# Designing a minibinder against a ferredoxin domain

A phenylalanine projects from a helix of the target, a (2Fe-2S) ferredoxin domain-containing protein from *Bellilinea caldifistulae*, into the site where a 90-residue minibinder sits. Every structure and binding effect here is computed rather than measured.

Target: MDTPKTVLHVCMGSACHQAGVFEILPVLQSLIEEYGLQDRLELKGAFCLGTCARAIVLKFDEDSILDINRRNVREKFIREVLSKVGVAES

Starting binder: NPPSEAAFSPEVRRLIREIVRLLREDGVSERDVRRVRRAVRRAVRKVKNGEDPYDVLFRAYLALYRILRRPAPRAVADALYAAIREAANQ

Here is the predicted structure of the unmutated complex.
């Protein structure tokens, strides 16, 4: 019942900034609201969480989600994030 | 800007002026320009007060999105990025 929030870190380093991370932040926030994850998932900015050669990068526990851009952020969020936070079936 | 205004460095003050100029060139209303200016100054103060500059930058991009109702233009995002990095070096 009292599961702590999982943190999805968004790389705010220079490579991810150059790749346009500021454009995908509102999309990520909107996806959290769309799937009702406000009590289970938190977004935080962080410095480079791994190799920034694969910008834009998110980190979720031990996993990195690479090569994010405006066109794929929704699909990668569903495939890589939503599946792991354990959406309660209702 | 007054010299006592949060003791912002000359470069930070220049970058804030650049953000204001760029928004005006983009046709942003004076009301929203003032709101962005306040948000950027708040972000700089948070960094100077010891908050994590990468998380502050993340939150600042979202604040600008909410004010402008769209992602900040790239030149504005670049200036904000630079201002936060400069504030972190003080």

Each variant edits the binder's best design so far, called the parent.

## Variant 1

Do p.Tyr54Glu (helix 3) and p.Asp78Gln (helix 4) leave the target bound more firmly? No, far less firmly in the prediction. Glu54 keeps tyrosine's target partners, Met12, Ala46 and Phe47, but puts charge against nonpolar groups. Gln78 loses aspartate's hydrogen bond to target His17. Either could be responsible.

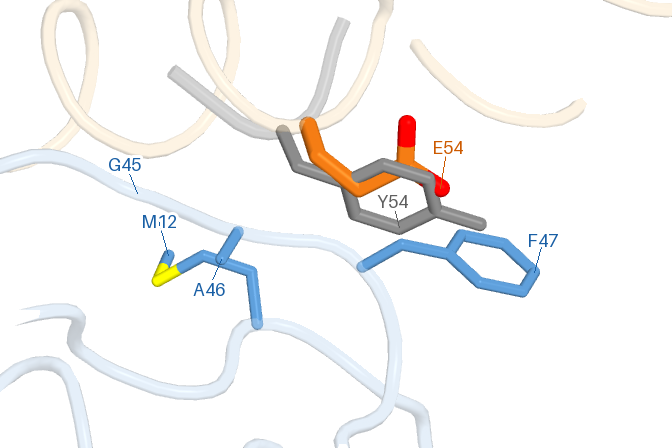
The p.Tyr54Glu edit beside target Met12, Ala46 and Phe47, with the old side chain gray, the new orange and target residues blue. Here and below, any dashes link polar atoms that lie close in one sampled model; some don't hold up in repeat predictions, and the text doesn't count them.

## Variant 2

Would p.Leu62Trp, in helix 3, mature affinity? No, it erodes predicted affinity. Tryptophan retains target Leu25 and Gln29 but loses Pro26, and binder Asp55's hydrogen bond to the target's Gly45 backbone disappears. The bulky ring may shift the helix.

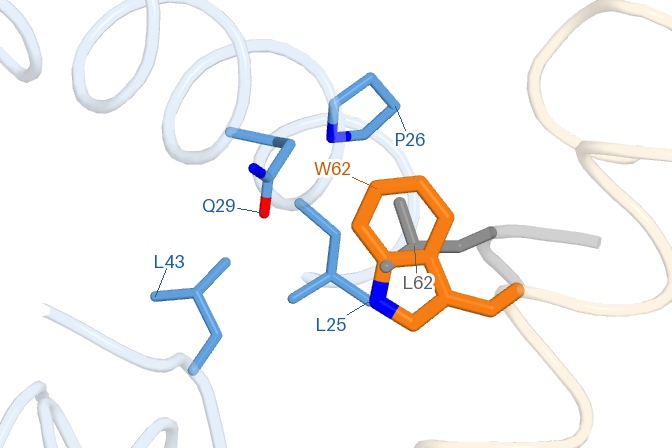
The p.Leu62Trp edit near target Leu25, Pro26 and Gln29.

## Variant 3

With p.Ala72Leu (a loop) and p.Asp78Ile (helix 4), does the binder hold on differently? Yes, its predicted hold is far weaker, and no reliable complex emerges. In the parent, Ala72 grazes target Phe22 and Asp78 hydrogen-bonds to target His17. Isoleucine cannot make that bond, though leucine's bulk may also matter.

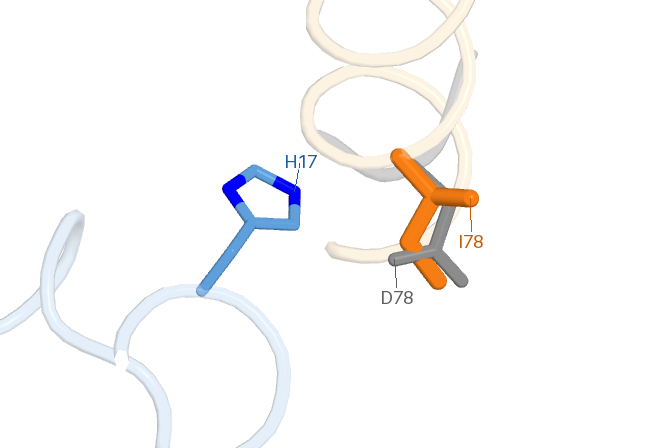
The p.Asp78Ile edit near target His17.

## Variant 4

Do p.Phe58Tyr (helix 3) and p.Ala77Ile (helix 4) tighten binding? No, modelled binding is much looser. Tyr58 loses target Met12, while Ile77 adds target His17 to its Phe22 contact. Binder Leu62 leaves target Leu25 and Pro26, and binder Pro71 leaves target Glu23, suggesting crowding by either enlarged side chain.

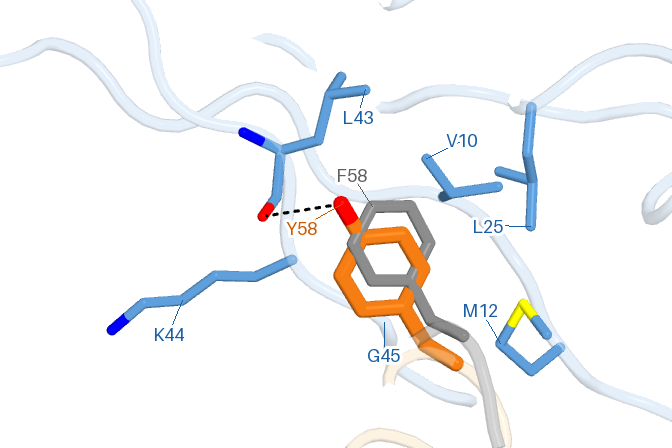
The p.Phe58Tyr edit among target Met12, Leu25 and Leu43.

## Variant 5

Is p.Asp55Glu, in helix 3, an affinity-maturing edit? No, predicted affinity stays about flat, so the parent stands. The longer acid preserves the hydrogen bond to the target's Gly45 backbone and reaches Lys44 without evident benefit.

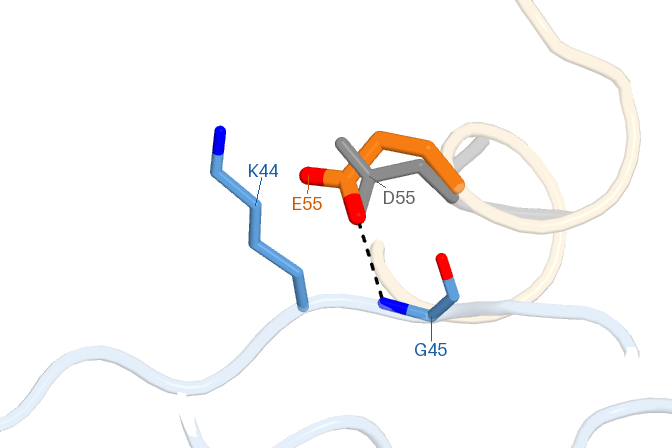
The p.Asp55Glu edit beside target Lys44 and Gly45.

## Variant 6

Does p.Phe58Met, in helix 3, alter the binder's hold? Yes, it is predicted to hold far better, and becomes the parent. Methionine keeps target Met12, Leu25, Leu43, Lys44 and Gly45, and adds Val10. Its flexible chain probably fits this largely hydrophobic pocket better than a rigid ring.

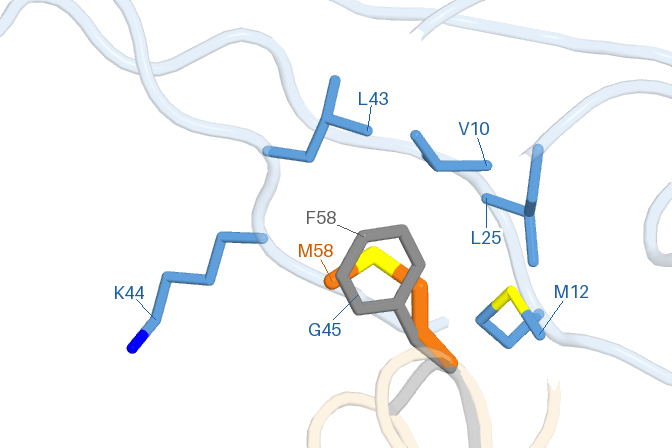
The p.Phe58Met edit among target Val10, Met12, Leu25 and Leu43.

## Variant 7

Do p.Tyr61Met (helix 3) and p.Tyr81Asp (helix 4) bind the target more firmly? No, about as firmly by prediction, and neither is kept. Met61 retains target Phe22 and Leu25 but loses Met12 and the His17 hydrogen bond. Asp81 still touches target His17 but gives up Ser14, including a backbone hydrogen bond. The contacts do not explain why these losses cost so little.

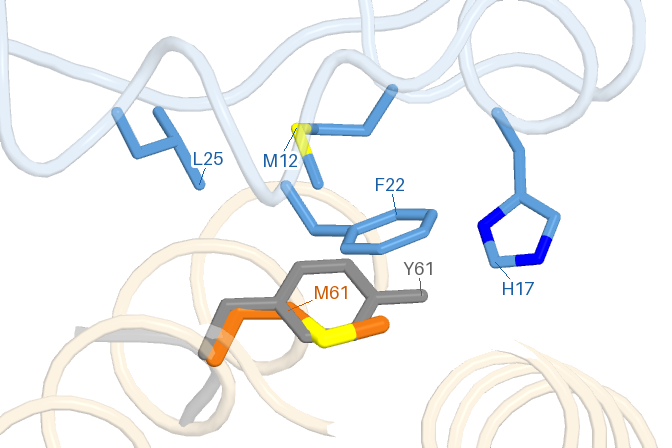
The p.Tyr61Met edit near target Met12, His17, Phe22 and Leu25.

## Variant 8

Would p.Asp52Ser (a loop) and p.Tyr61Trp (helix 3) raise affinity? No, computed affinity falls sharply. Position 52 only brushes target Gly45 either way. Trp61 trades target Met12 and His17 for a hydrogen bond to the Phe22 backbone, and binder Pro71 loses target Glu23. An oversized ring is a plausible cause, though not isolated.

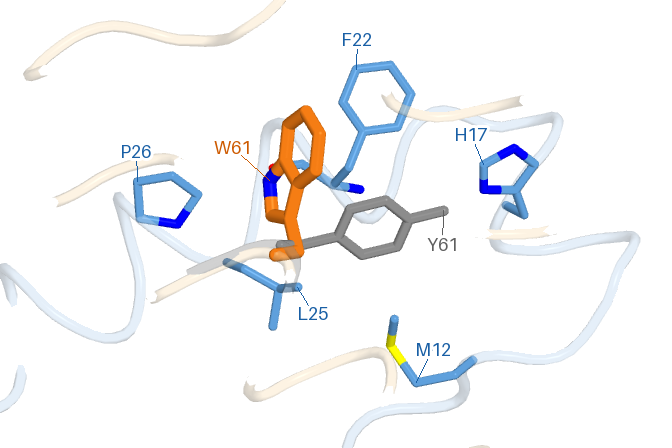
The p.Tyr61Trp edit near target Met12, His17, Phe22 and Leu25.

## Variant 9

If we swap in p.Ala77Val, in helix 4, does the hold change? Yes, the modelled binder loses hold. Valine touches target Phe22 as alanine does, but binder Pro71 loses target Glu23, and binder Arg74 loses its hydrogen bond to the target's Gln18 backbone. The extra bulk may wedge the surfaces apart.

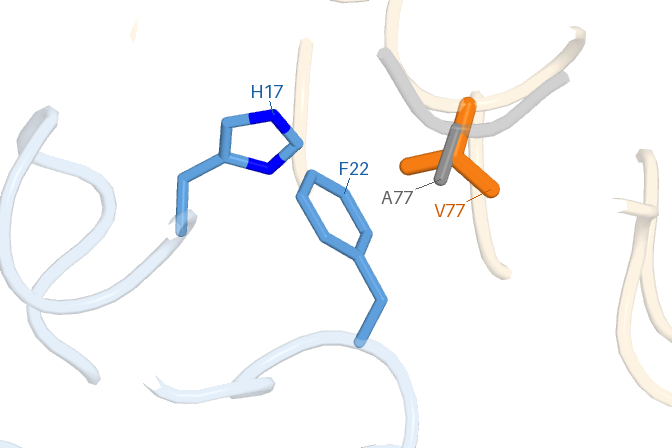
The p.Ala77Val edit beside target His17 and Phe22.

## Variant 10

Is the target held more firmly with p.Met58Phe and p.Leu62Glu, both in helix 3? No, far less firmly in the model. Phe58 undoes the earlier favorable edit and loses target Lys44. It does reach target Val10, so that contact alone is unlikely to explain methionine's advantage. Glu62 exchanges hydrophobic contact with target Leu25 for a hydrogen bond to Gln29, which may add to the cost.

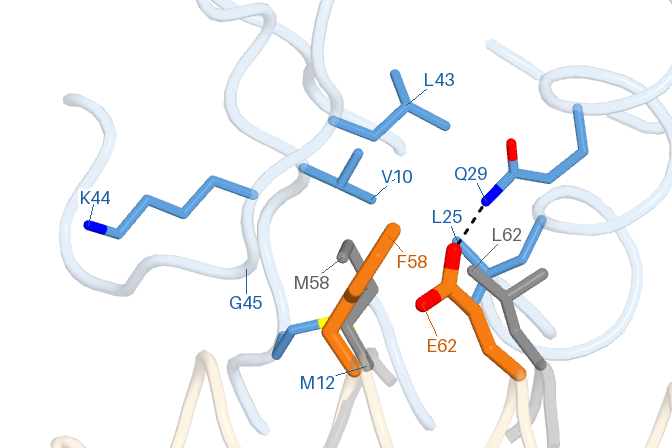
The p.Met58Phe and p.Leu62Glu edits near target Val10, Leu25 and Gln29.

## Variant 11

Do p.Arg59Gln and p.Leu62Tyr, both in helix 3, mature affinity? No, they greatly erode predicted affinity. Position 59 hardly meets target Leu43 before or after. Tyr62 leaves target Leu25 for Pro26 and Gln29, making it the likelier cause, although losing arginine's charge could contribute.

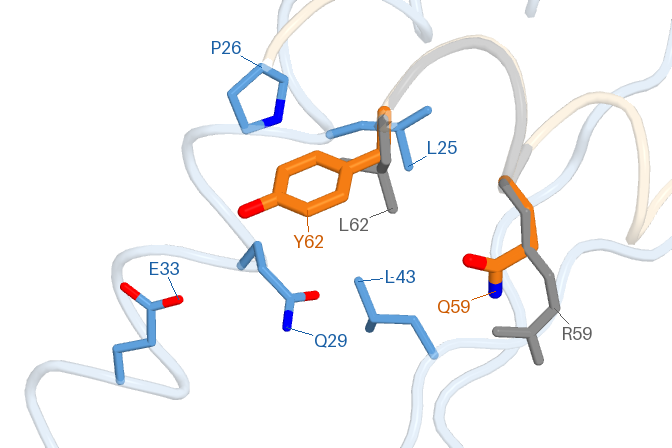
The p.Arg59Gln and p.Leu62Tyr edits near target Leu25, Gln29 and Leu43.

## Variant 12

Do p.Asp55Phe (helix 3) and p.Tyr81Arg (helix 4) change the grip? Yes, the predicted grip is far poorer, with no trustworthy binding arrangement. The parent's Asp55 and Tyr81 hydrogen-bond to the target backbone at Gly45 and Ser14, respectively. Phenylalanine cannot replace the former bond, and arginine may fit badly, but their effects cannot be separated.

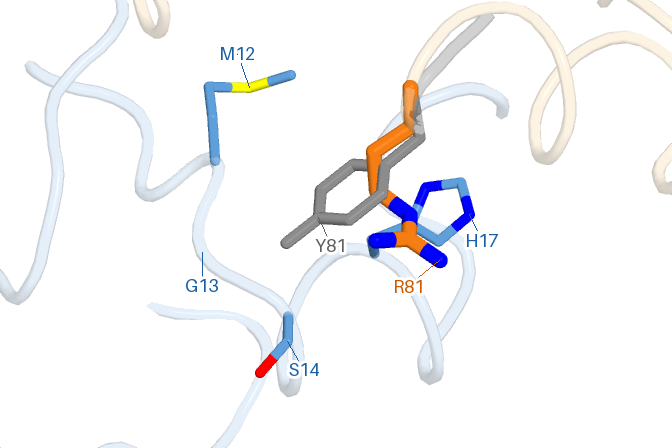
The p.Tyr81Arg edit, overlaid on the parent's pose, near target Ser14 and His17.

## Variant 13

Does p.Ala7Ser, in an early loop, make binding firmer? No, predicted binding is about the same, and the edit is dropped. Neither residue makes lasting contact with the target, so the added hydroxyl probably has little to offer.

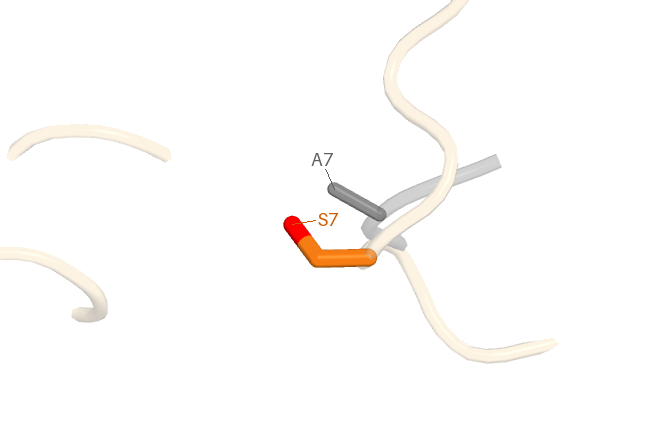
The p.Ala7Ser edit, with no target residue close enough to draw.

## Variant 14

Would p.Leu62Val, in helix 3, count as affinity-maturing? No, it lowers expected affinity. Valine touches target Gln29 instead of Leu25, apparently too short to preserve leucine's hydrophobic contact.

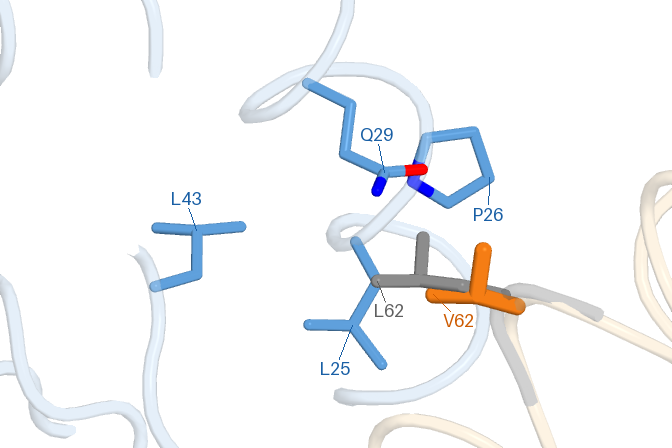
The p.Leu62Val edit near target Leu25 and Gln29.

## Variant 15

With p.Leu62Ala at that same position, is the hold any different? Yes, the computed hold weakens. Alanine loses target Leu25 and finds no steady replacement. Since larger and smaller residues both fare worse, leucine's particular shape seems to matter.

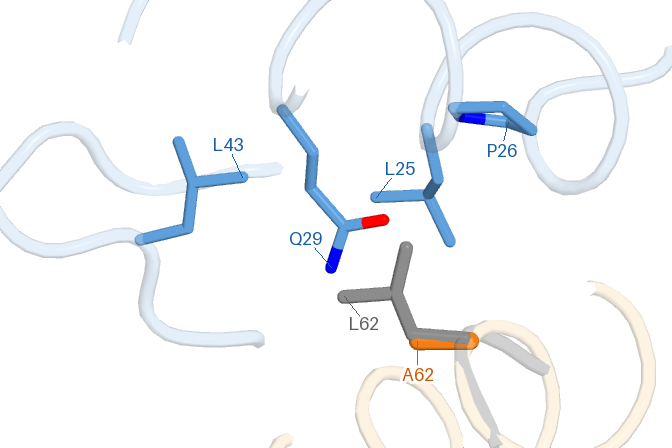
The p.Leu62Ala edit near target Leu25, Pro26 and Gln29.

## Variant 16

Does p.Ala77Leu, in helix 4, secure the target more firmly? No, less firmly in the prediction. Contact with target Phe22 persists, but binder Pro71 loses target Glu23, as it does with valine or isoleucine here. Space beside the ring appears limited.

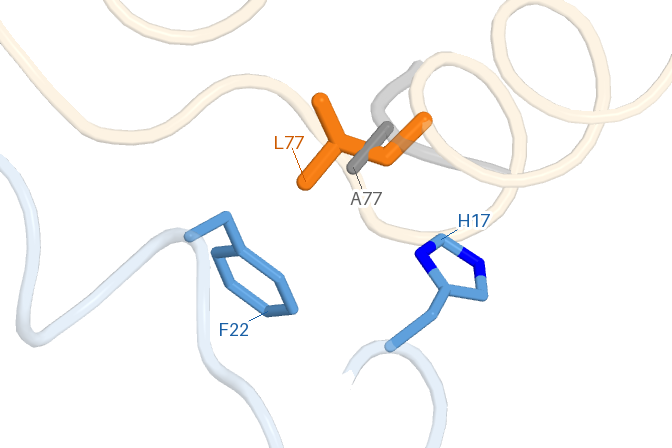
The p.Ala77Leu edit beside target His17 and Phe22.

## Variant 17

Would p.Met58Leu (helix 3) and p.Tyr81Val (helix 4) improve affinity? No, modelled affinity declines. Leu58 keeps all of methionine's partners. Val81 retains target His17 but loses Ser14, which gains a hydrogen bond from binder Arg85. Aspartate at 81 also loses Ser14, in a variant with no net penalty, so leucine's branched shape may be involved. The contacts leave this unresolved.

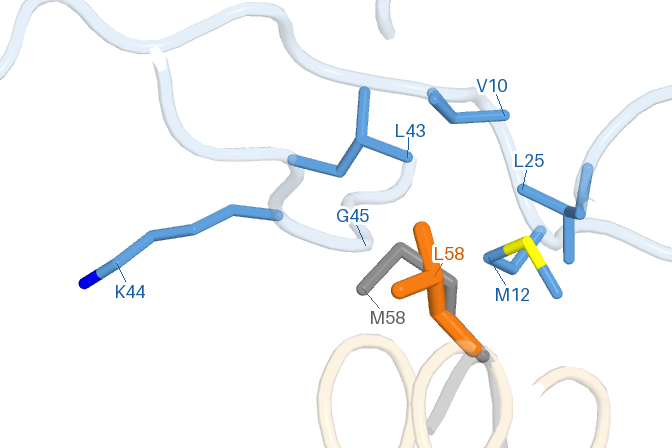
The p.Met58Leu edit among target Val10, Met12, Leu25 and Leu43.

## Variant 18

With p.Asp26Glu (helix 1) and p.Tyr61Phe (helix 3), does the binder hold on differently? Yes, it is predicted to hold better, and both edits are kept. Binder position 26 has no steady target contact either way. Phe61 retains target Met12, Phe22 and Leu25, and rests against His17 instead of hydrogen-bonding to it. Removing the hydroxyl may suit these mostly nonpolar surroundings, though neither edit is tested alone.

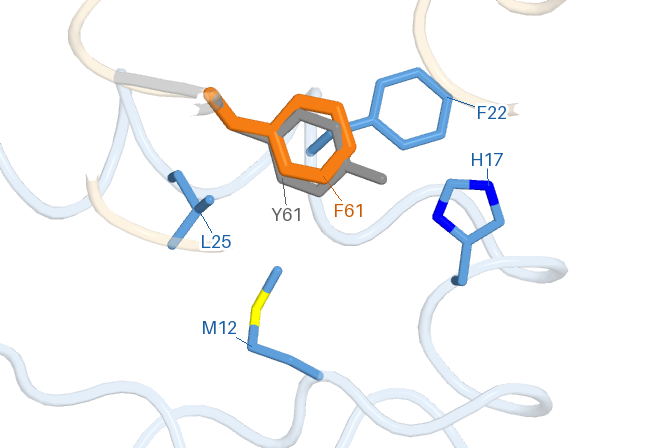
The p.Tyr61Phe edit among target Met12, His17, Phe22 and Leu25.

## What the target wants

The best design carries p.Asp26Glu, p.Phe58Met and p.Tyr61Phe. It is predicted to bind far better than the starting binder, with a confidently modelled interface.

Final binder: NPPSEAAFSPEVRRLIREIVRLLREEGVSERDVRRVRRAVRRAVRKVKNGEDPYDVLMRAFLALYRILRRPAPRAVADALYAAIREAANQ

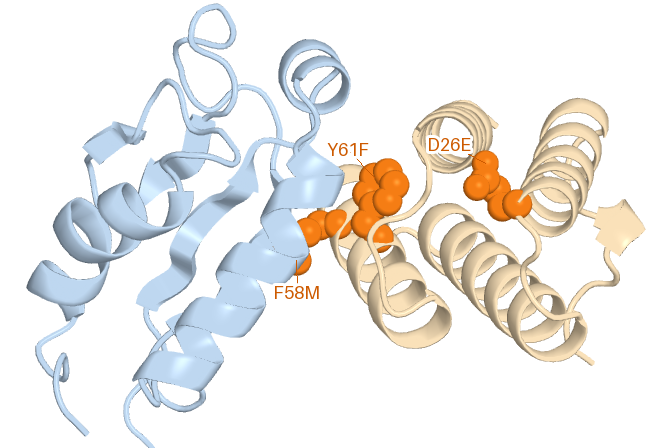
The final complex, with the target pale blue, the binder pale orange and side chains that differ from the start as orange spheres.

The predictions favor a closely fitted hydrophobic face on binder helix 3: flexible Met58 in the pocket formed by target Val10, Met12, Leu25 and Leu43, Leu62 against target Leu25, and probably Phe61 beside target Phe22. On helix 4, they favor small Ala77 against that same target ring.

Around this core, the best model keeps binder Tyr54 against target Phe47, and hydrogen bonds from binder Asp55, Arg74, Asp78 and Tyr81 to target Gly45, Gln18, His17 and Ser14, respectively. Glutamate also serves at 55. Evidence for keeping Tyr54 and Asp78 comes only from paired edits, and Tyr81 may be replaceable.

The predictions discourage rings at binder position 58, resizing Leu62, enlarging Ala77 and, less certainly, tryptophan at 61 or nonpolar replacements for the acids at 55 and 78.